# Changes to a nanobody against a type VI secretion protein

The target is a type VI secretion protein from Pseudomonadota.

Target sequence: MRNGYLAGLFCCLALGLGGCSSLGFGPSVKLQAATLDVVSMANDDTPLAVDFVAVKDPELHKLLLGLPAAKWFEQREQLQRDYPEGIKVWGLELVPGQHLETEDVPIRGESAAGLLVYASYAGPGMHRLSLDTRKKVWLRFESKNMRLMEP

Starting nanobody, numbered sequentially rather than by an antibody scheme: DVQLVESGGGLVQAGGSLRVSCAASGRGFDSYNFGWFRQAPGKEREFVAAISNKGLRKYYADSVKGRFTISRDSAKNTVYLQMNSLKPEDTAVYYCAAVLGKDSRYLYLIRIYSYWGQGTQVTVSS

In silico complex, binder last:
């Protein structure tokens, strides 16, 4: 009856030795559903490209965290060629006034140290969010930026 | 090819609820994406809601989000629009529309739809 506690203790101690235990239970994209709201007249009433980016390698994830959306959209084809196993992209085109509810999440289950979202606003700003391990997200694409909303 | 017949329209007081149905006859119900559109007197027909052929994508006009729910039932070859918290501004003829295809990215665009029903009148009194 105490085998579960003992196994749990050994796992905790093993984790303290440098992360080798993650090979069997590596992080992955948990996202199963998204609600995507685009306000009227968003992005000067122009469509938005929106990329959800699953990043396998923690060092690459840190690099992309420093990358504004403008640079991501400029460089995404080359980045995907340079890291073909390290970057998986789910791209959407959203229009002002659109409300989309989707359970069609093509990157679900992909190996990932992080999940980012970039939006192609024309105006200044990073236009990037770091999503955590949420199973469902609600993003609102406001006039000049996007926000992660609470349920 | 598919034929579409809407039903379930009627008169309802503001704040009330109504469910309209779209019965699809013919082959291949599961291969169609469906949309609901509406037209008030003197206005252009406008998008209300859409559902993809697998039911995994649902689109709503901003004016109805949170109040209307689109669904489909493959066993009955029927698409539903549940309309809650109805307002006088929802008064219109409601049309069901369908289009074949694998691409569900543009279901809010009226021009992609190949098949249309005759419509059902929904009237919301104040």
């Amino acid at each position: 009856m105490r085998n579960g506690y003992l196994a749990g203790l050994f796992c905790c101690l093993a984790l303290g030795l440098g992360g080798c235990s993650s090979l069997g239970f590596g992080p992955s994209v948990k996202l199963q559903a998204a609600t995507l709201d685009v306000v009227s007249m968003a992005n000067d009433d122009t469509p938005l490209a929106v990329d959800f980016v699953a990043v396998k390698d923690p060092e690459l994830h840190k690099l992309l965290l420093g990358l504004p959306a403008a640079k991501w959209f400029e460089q995404r084809e080359q980045l995907q060629r340079d890291y073909p196993e390290g970057i998986k992209v789910w791209g959407l085109e959203l229009v002002p006034g659109q409300h989309l509810e989707t359970e069609d999440v093509p990157i679900r289950g992909e190996s990932a140290a992080g999940l980012l979202v970039y939006a192609s606003y024309a105006g200044p700003g990073m236009h990037r969010l770091s999503l955590d391990t949420r199973k469902k997200v609600w993003l609102r694409f406001e006039s000049k930026n996007m926000r992660l909303m609470e349920p | 090819d598919v034929q579409l017949v809407e039903s379930g329209g009627g008169l309802v007081q503001a704040g009330g609820s109504l469910r309209v149905s779209c019965a699809a006859s013919g082959r291949g119900f599961d291969s169609y994406n469906f949309g609901w559109f509406r037209q008030a007197p003197g206005k252009e027909r406008e998008f209300v809601a859409a559902i993809s052929n697998k039911g995994l994508r649902k689109y709503y006009a901003d004016s109805v989000k949170g109040r209307f729910t689109i669904s489909r039932d493959s066993a009955k070859n029927t698409v539903y629009l549940q309309m809650n918290s109805l307002k006088p501004e929802d008064t219109a003829v409601y049309y069901c529309a369908a289009v074949l295809g694998k691409d569900s990215r543009y279901l809010y665009l009226i021009r992609i739809y190949s098949y249309w029903g005759q419509g059902t009148q929904v009237t919301v009194s104040s």

All structures and binding outcomes here are computed predictions, not measurements.

## Design 1: Gly28→Thr/Leu56→Lys/Arg57→Trp/Tyr106→Lys

The predicted affinity of Gly28→Thr/Leu56→Lys/Arg57→Trp/Tyr106→Lys sinks far below that of the template, meaning the best design so far, here the starting nanobody.

In the template's CDR2, Leu56 forms a backbone hydrogen bond with target Glu103 and rests against target Asp104, which makes a salt bridge with binder Arg57. Tryptophan cannot replace that charge pair. Gly28 in CDR1 has no steady contact, and Tyr106 in CDR3 only grazes target Glu93. The variant has no reliable pose, and no single change can be blamed.

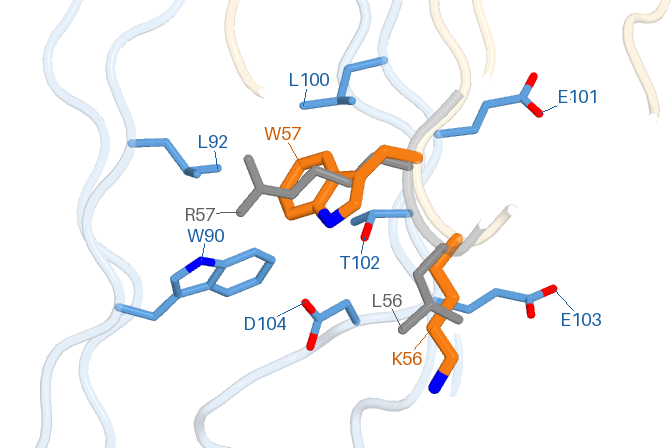
Arg57→Trp and Leu56→Lys near target Leu100, Glu103 and Asp104, with old side chains gray, new ones orange and target residues blue. Throughout, dashed lines are the polar contacts of just the one model drawn; a bond that most other predictions lack is treated as absent in the text.

## Design 2: Ser31→Arg/Phe34→Met/Leu56→Lys/Arg57→Trp

Basically, Ser31→Arg/Phe34→Met/Leu56→Lys/Arg57→Trp pushes predicted binding downward.

Neither CDR1 residue, Ser31 or Phe34, steadily touches the target in the template, and the variant's placement is uncertain. Suspicion falls on the two CDR2 changes shared with design 1, although they are not tested apart from the others.

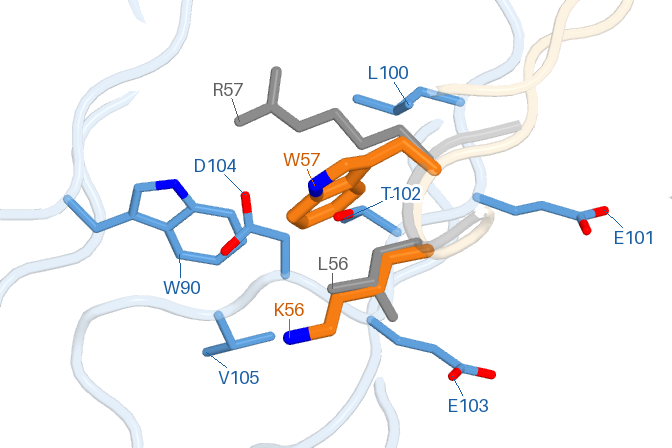
Arg57→Trp and Leu56→Lys, overlaid on the template's pose beside target residues Leu100 to Val105.

## Design 3: Arg105→Lys

For Arg105→Lys, predicted binding is far weaker than the template's.

This CDR3 arginine has no steady target contact, and lysine keeps its positive charge, yet the complex is no longer modelled with confidence. The contacts do not explain the loss.

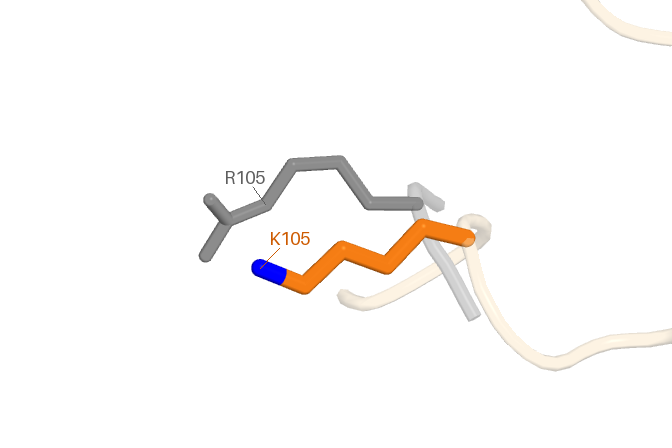
Arg105→Lys, with no target residue close enough to be drawn.

## Design 4: Arg57→Lys/Tyr59→Phe/Tyr106→Leu/Tyr108→Arg

With Arg57→Lys/Tyr59→Phe/Tyr106→Leu/Tyr108→Arg, affinity is expected to fall far below the template's.

Lysine keeps the charge facing target Asp104, phenylalanine keeps the ring that lies on target Leu100, and binder Tyr106 has little contact to lose. The sharpest chemical shift is in CDR3, where Tyr108 leans on the nonpolar target Val95 and arginine may be a poor substitute. With four changes and no dependable pose, that remains a guess.

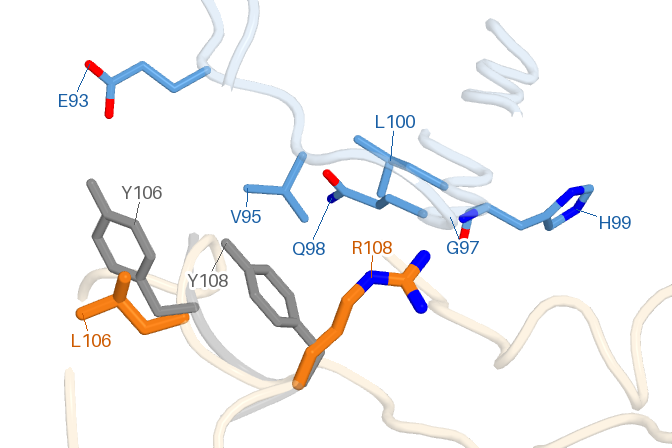
Tyr106→Leu and Tyr108→Arg, overlaid on the template's pose near target Glu93, Val95 and Gln98.

## Design 5: Tyr59→Arg

Tyr59→Arg pushes computed binding sharply downward.

The ring of Tyr59, in CDR2, covers target Leu100. Arginine brings a flexible, charged side chain to this hydrophobic spot, and no convincing pose results. The ring's packing may be hard to replace in these surroundings.

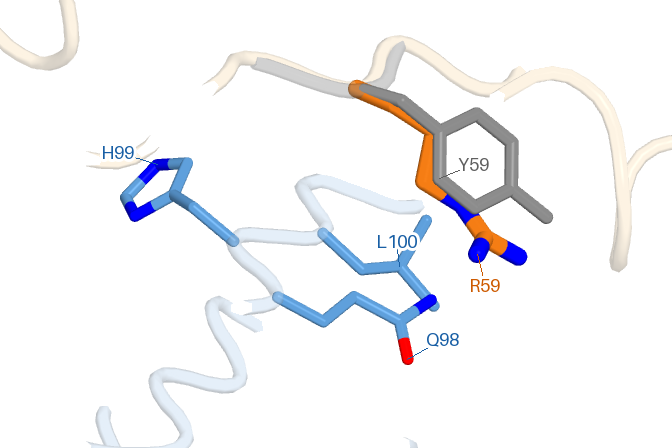
Tyr59→Arg, overlaid on the template's pose beside target Gln98, His99 and Leu100.

## Design 6: Leu56→Tyr/Arg57→Asp/Tyr59→Gln/Tyr108→Gln

The variant assessed here is Leu56→Tyr/Arg57→Asp/Tyr59→Gln/Tyr108→Gln, and its modelled binding is much weaker than the template's.

Aspartate puts a negative charge where arginine pairs with target Asp104, and the neighbouring binder position 56 grows bulkier. The glutamines remove the rings lying on target Leu100 and Val95. Repulsion and lost packing are both plausible, but the pose is too uncertain to confirm either.

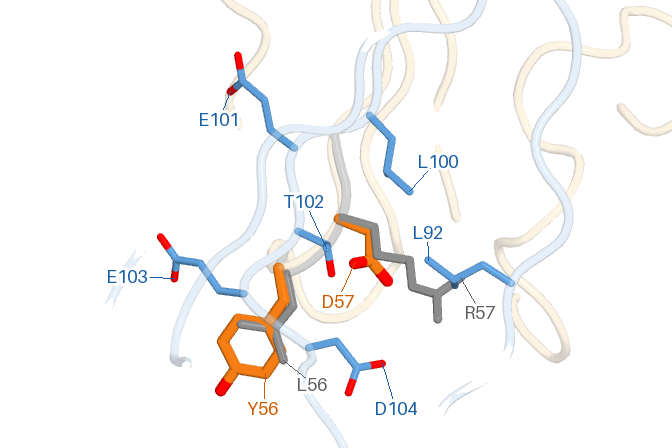
Leu56→Tyr and Arg57→Asp, overlaid on the template's pose near target Thr102, Glu103 and Asp104.

## Design 7: Tyr108→Phe

The Tyr108→Phe variant's predicted affinity drops far below the template's.

Phenylalanine retains the ring that meets target Val95 and lacks only the hydroxyl, yet the nanobody cannot be placed reliably. This suggests that the hydroxyl matters, although the template shows no hydrogen bond from it to the target that would explain why.

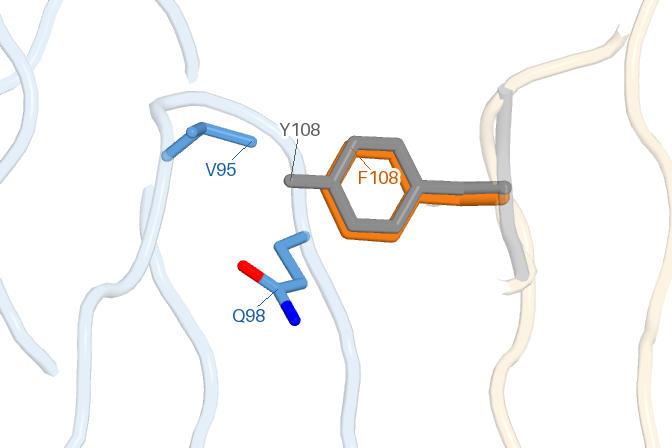
Tyr108→Phe beside target Val95 and Gln98.

## Design 8: Lys58→Arg

Basically, Lys58→Arg pushes predicted binding upward.

Lys58, in CDR2, pairs its backbone with that of Glu101 on a target strand. Arginine keeps this hydrogen bond and adds a salt bridge to the same glutamate, while framework Tyr60 of the binder loses its contact there. The longer reach and broad guanidinium group probably let arginine engage a carboxylate that lysine misses. This design becomes the template.

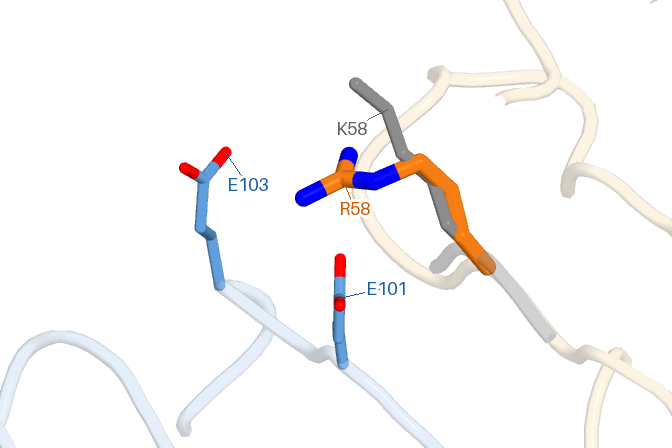
Lys58→Arg beside target Glu101 and Glu103.

## Design 9: Tyr59→Arg

Assessed now alongside Arg58, Tyr59→Arg gives predicted binding far weaker than the template's.

Here the tyrosine lies against both Gln98 and Leu100 of the target, and replacing it again leaves no trustworthy pose. The salt bridge next door apparently does not make up for the lost ring.

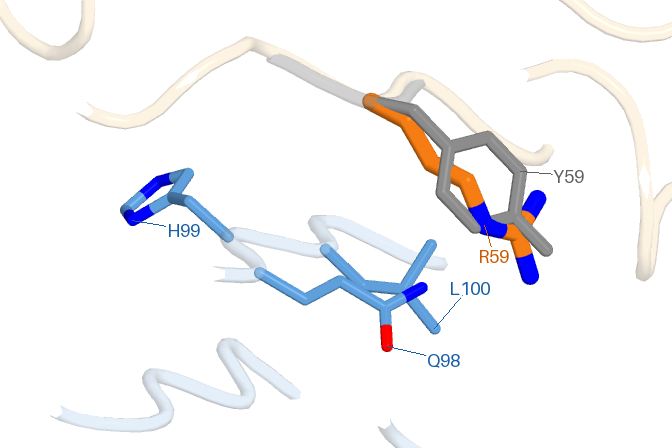
Tyr59→Arg, overlaid on the Arg58 template's pose near target Gln98, His99 and Leu100.

## Design 10: Leu56→Ala/Arg57→Tyr/Tyr106→Glu/Tyr108→His

The computed affinity of Leu56→Ala/Arg57→Tyr/Tyr106→Glu/Tyr108→His sinks below the template's.

Binder Ala56 keeps the backbone bond to target Glu103 and gains one to Thr102, but loses leucine's packing against Glu103 and Asp104. Binder Tyr57 trades the salt bridge for contact with target Leu100, Thr102 and Asp104, plus a hydrogen bond to the Asp104 backbone.

In CDR3, this template's Tyr106 hydrogen-bonds to target Glu93, whereas glutamate makes no steady contact, perhaps because like charges repel. Binder His108 still touches target Val95 but no longer Gln98. Together, the losses seem to outweigh the gains.

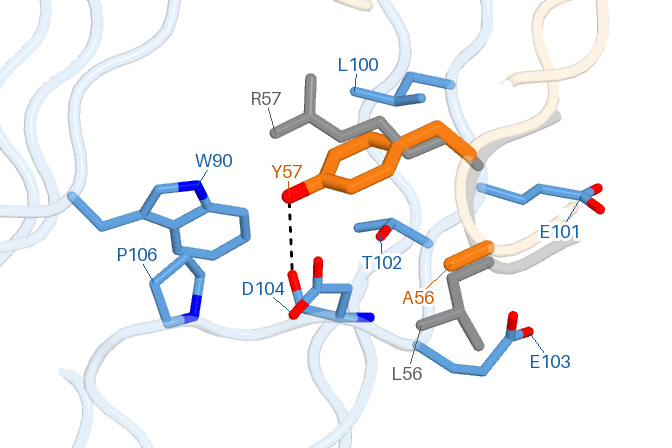
Arg57→Tyr and Leu56→Ala near target Leu100, Thr102, Glu103 and Asp104.

## Design 11: Leu56→Lys/Arg58→Lys/Ser104→Pro/Tyr106→Lys

Leu56→Lys/Arg58→Lys/Ser104→Pro/Tyr106→Lys drives modelled binding steeply downward.

The changes remove the leucine resting on target Glu103 and Asp104, the arginine paired with target Glu101 and the tyrosine bonded to target Glu93. Binder Ser104 has no steady contact, but proline could reshape CDR3. No clear pose emerges, and only the return to Lys58 has separate evidence against it.

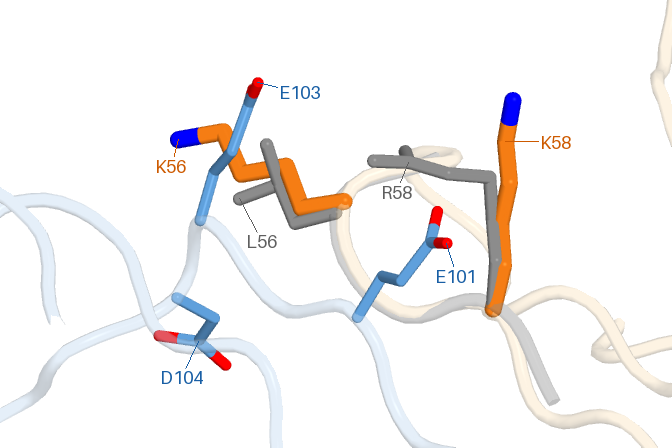
Leu56→Lys and Arg58→Lys beside target Glu101, Glu103 and Asp104.

## Design 12: Arg58→Ala

For Arg58→Ala, binding is predicted to be far weaker than the template's.

Alanine could in principle keep the backbone bond to target Glu101, but it cannot form the salt bridge. The pose becomes unreliable, suggesting that backbone pairing alone is not enough here.

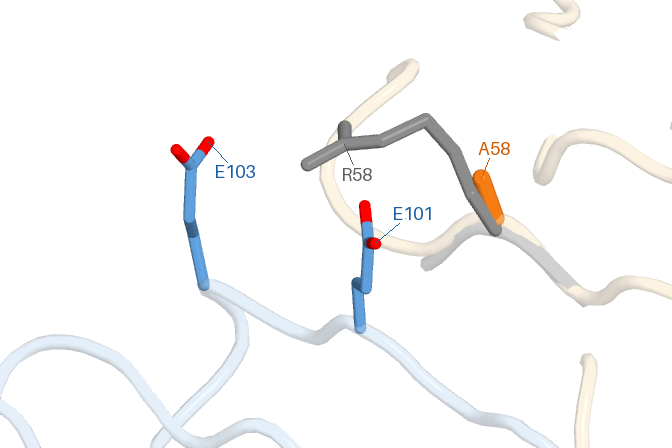
Arg58→Ala, overlaid on the template's pose beside target Glu101 and Glu103.

## Design 13: Arg58→Val

The Arg58→Val variant's expected affinity falls far below the template's.

Valine generally suits strands, but it offers only a short hydrocarbon to the acidic target Glu101. No well-defined complex is found, so strand preference seems no substitute for charge and reach.

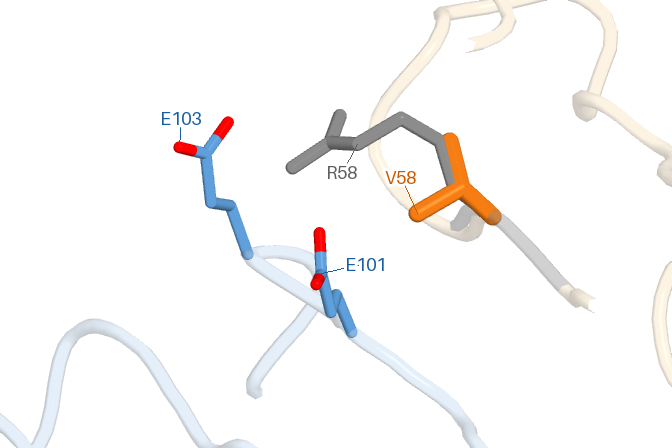
Arg58→Val, overlaid on the template's pose near target Glu101 and Glu103.

## Design 14: Phe34→Met/Leu56→Lys/Arg58→Lys/Arg111→Glu

Basically, Phe34→Met/Leu56→Lys/Arg58→Lys/Arg111→Glu pushes predicted binding a long way down.

Binder Phe34 and Arg111, in CDR1 and CDR3, have no steady target contacts, though they could influence loop shape. As in design 11, lysines replace the leucine and arginine facing target Glu101, Glu103 and Asp104, and the placement is uncertain. Positive charge near this acidic stretch does not appear sufficient.

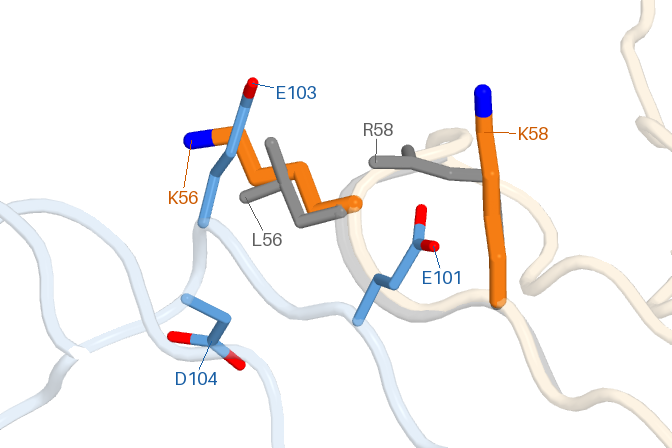
Leu56→Lys and Arg58→Lys with target Glu101, Glu103 and Asp104.

## Design 15: Arg58→Tyr

Here the variant is Arg58→Tyr, whose computed binding is much weaker than the template's.

Tyrosine is large and can donate a hydrogen bond, but has no positive charge for target Glu101. It yields no credible pose, which argues that bulk alone is not what arginine supplies.

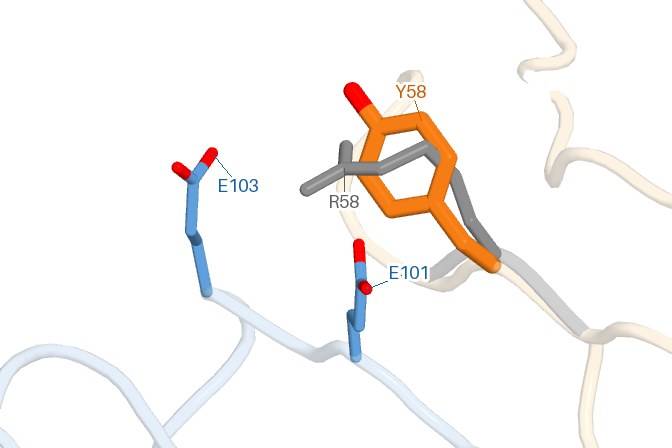
Arg58→Tyr, overlaid on the template's pose beside target Glu101 and Glu103.

## Design 16: Arg58→Thr

The Arg58→Thr variant's predicted affinity sinks far below the template's.

Threonine is polar but short and neutral, so it too gives up the salt bridge to target Glu101, and its pose is unresolved. Four different neutral residues fare poorly here, pointing to a need for a long, positive side chain. Arg58 stays.

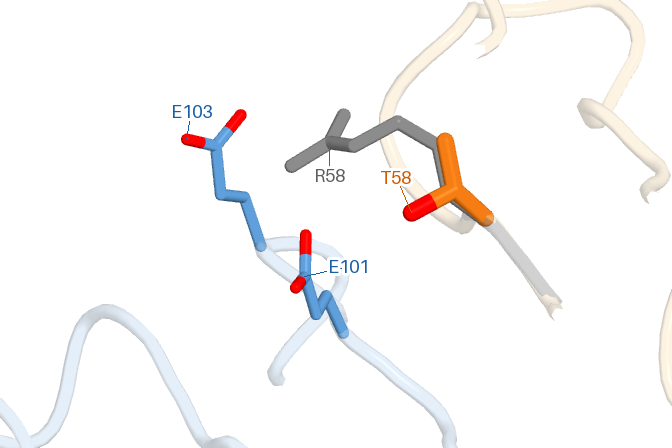
Arg58→Thr, overlaid on the template's pose near target Glu101 and Glu103.

## Design 17: Arg57→Met

Arg57→Met pushes predicted binding strongly upward.

Methionine gives up the salt bridge with target Asp104 and instead nestles against that residue and Leu100. CDR3 contacts shift too: binder Arg105 now touches target Leu92, and binder Tyr108 hydrogen-bonds to the backbone of target Glu93, while binder Tyr106 loses its hydrogen bond to that glutamate.

A flexible nonpolar chain probably gains more by covering the leucine than arginine gains from a salt bridge, which must compete with water. The earlier losses with changes at position 57 therefore need not reflect the missing bridge. The template now carries Met57 and Arg58.

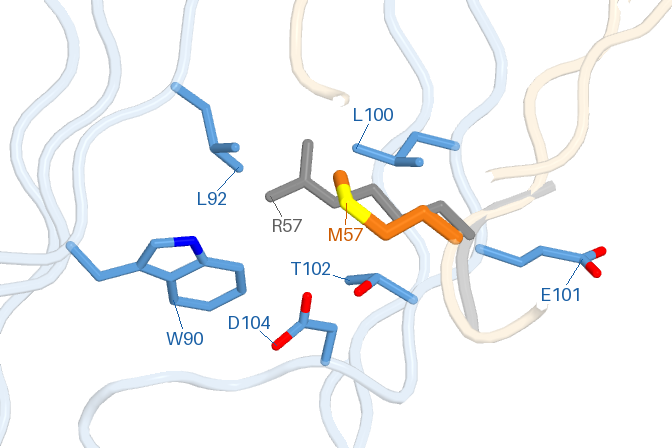
Arg57→Met among target Trp90, Leu92, Leu100, Thr102 and Asp104.

## Design 18: Tyr59→Arg/Arg105→Lys/Tyr106→Ala/Ile110→Gln

For Tyr59→Arg/Arg105→Lys/Tyr106→Ala/Ile110→Gln, predicted binding is stronger than the template's.

Binder Arg59 preserves the packing against target Gln98 and Leu100 and adds hydrogen bonds to Gln98 and the Glu93 backbone. Binder Lys105 extends its contact from target Leu92 to Gly91 and Glu93, pairing backbones with the latter. Ala106 touches target Glu93 as the tyrosine does, and binder position 110 makes no steady contact before or after.

Elsewhere, binder Met57 exchanges target Asp104 for Leu92, and Tyr108 shifts its hydrogen bond from the backbone of target Glu93 to the side chain. In the framework, Lys65 gains a hydrogen bond to target Gly97 as Asp62 loses one.

Tyr59→Arg and Arg105→Lys each cause large predicted losses alone on earlier templates. Met57 or the accompanying changes may create a setting that suits them, but no variant isolates the cause. All four changes are kept.

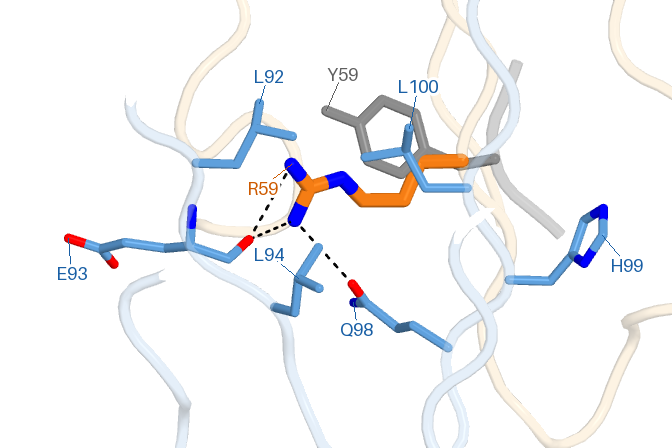
Tyr59→Arg near target Leu92, Glu93, Gln98 and Leu100.

## The final design

Design 18 is the best overall, with a confidently modelled interface and predicted binding far stronger than the starting nanobody's. It carries Arg57→Met/Lys58→Arg/Tyr59→Arg/Arg105→Lys/Tyr106→Ala/Ile110→Gln.

Final sequence: DVQLVESGGGLVQAGGSLRVSCAASGRGFDSYNFGWFRQAPGKEREFVAAISNKGLMRRYADSVKGRFTISRDSAKNTVYLQMNSLKPEDTAVYYCAAVLGKDSKALYLQRIYSYWGQGTQVTVSS

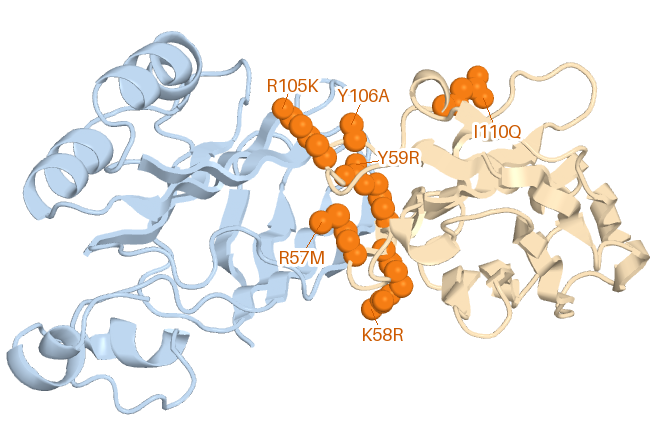
The whole final complex, with the target pale blue, the binder pale orange and side chains that differ from the start as orange spheres.

## What this target wants from a binder

The predictions favor backbone pairing of binder positions 56, 58 and 60 with target Glu103, Glu101 and His99. Along this stretch, the clearest preferences are arginine at 58, reaching target Glu101, and a flexible, nonpolar methionine at 57, covering target Leu100 and Leu92. Leucine at 56 is worth keeping, though it is never changed alone. Binder Lys54 supplies the final salt bridge to target Asp104.

In CDR3, they favor tyrosine at 108, with its ring on target Val95 and a hydrogen bond to Glu93. Binder Arg59, Lys105 and Ala106 also gather around that glutamate, but are supported only as a set, with Gln110 and on the Met57 template. Outside that setting, tyrosine at 59 and arginine at 105 are the safer choices.

The predictions argue against neutral residues at 58, against removing the Tyr108 hydroxyl, and against assuming that a change behaves the same way on every template.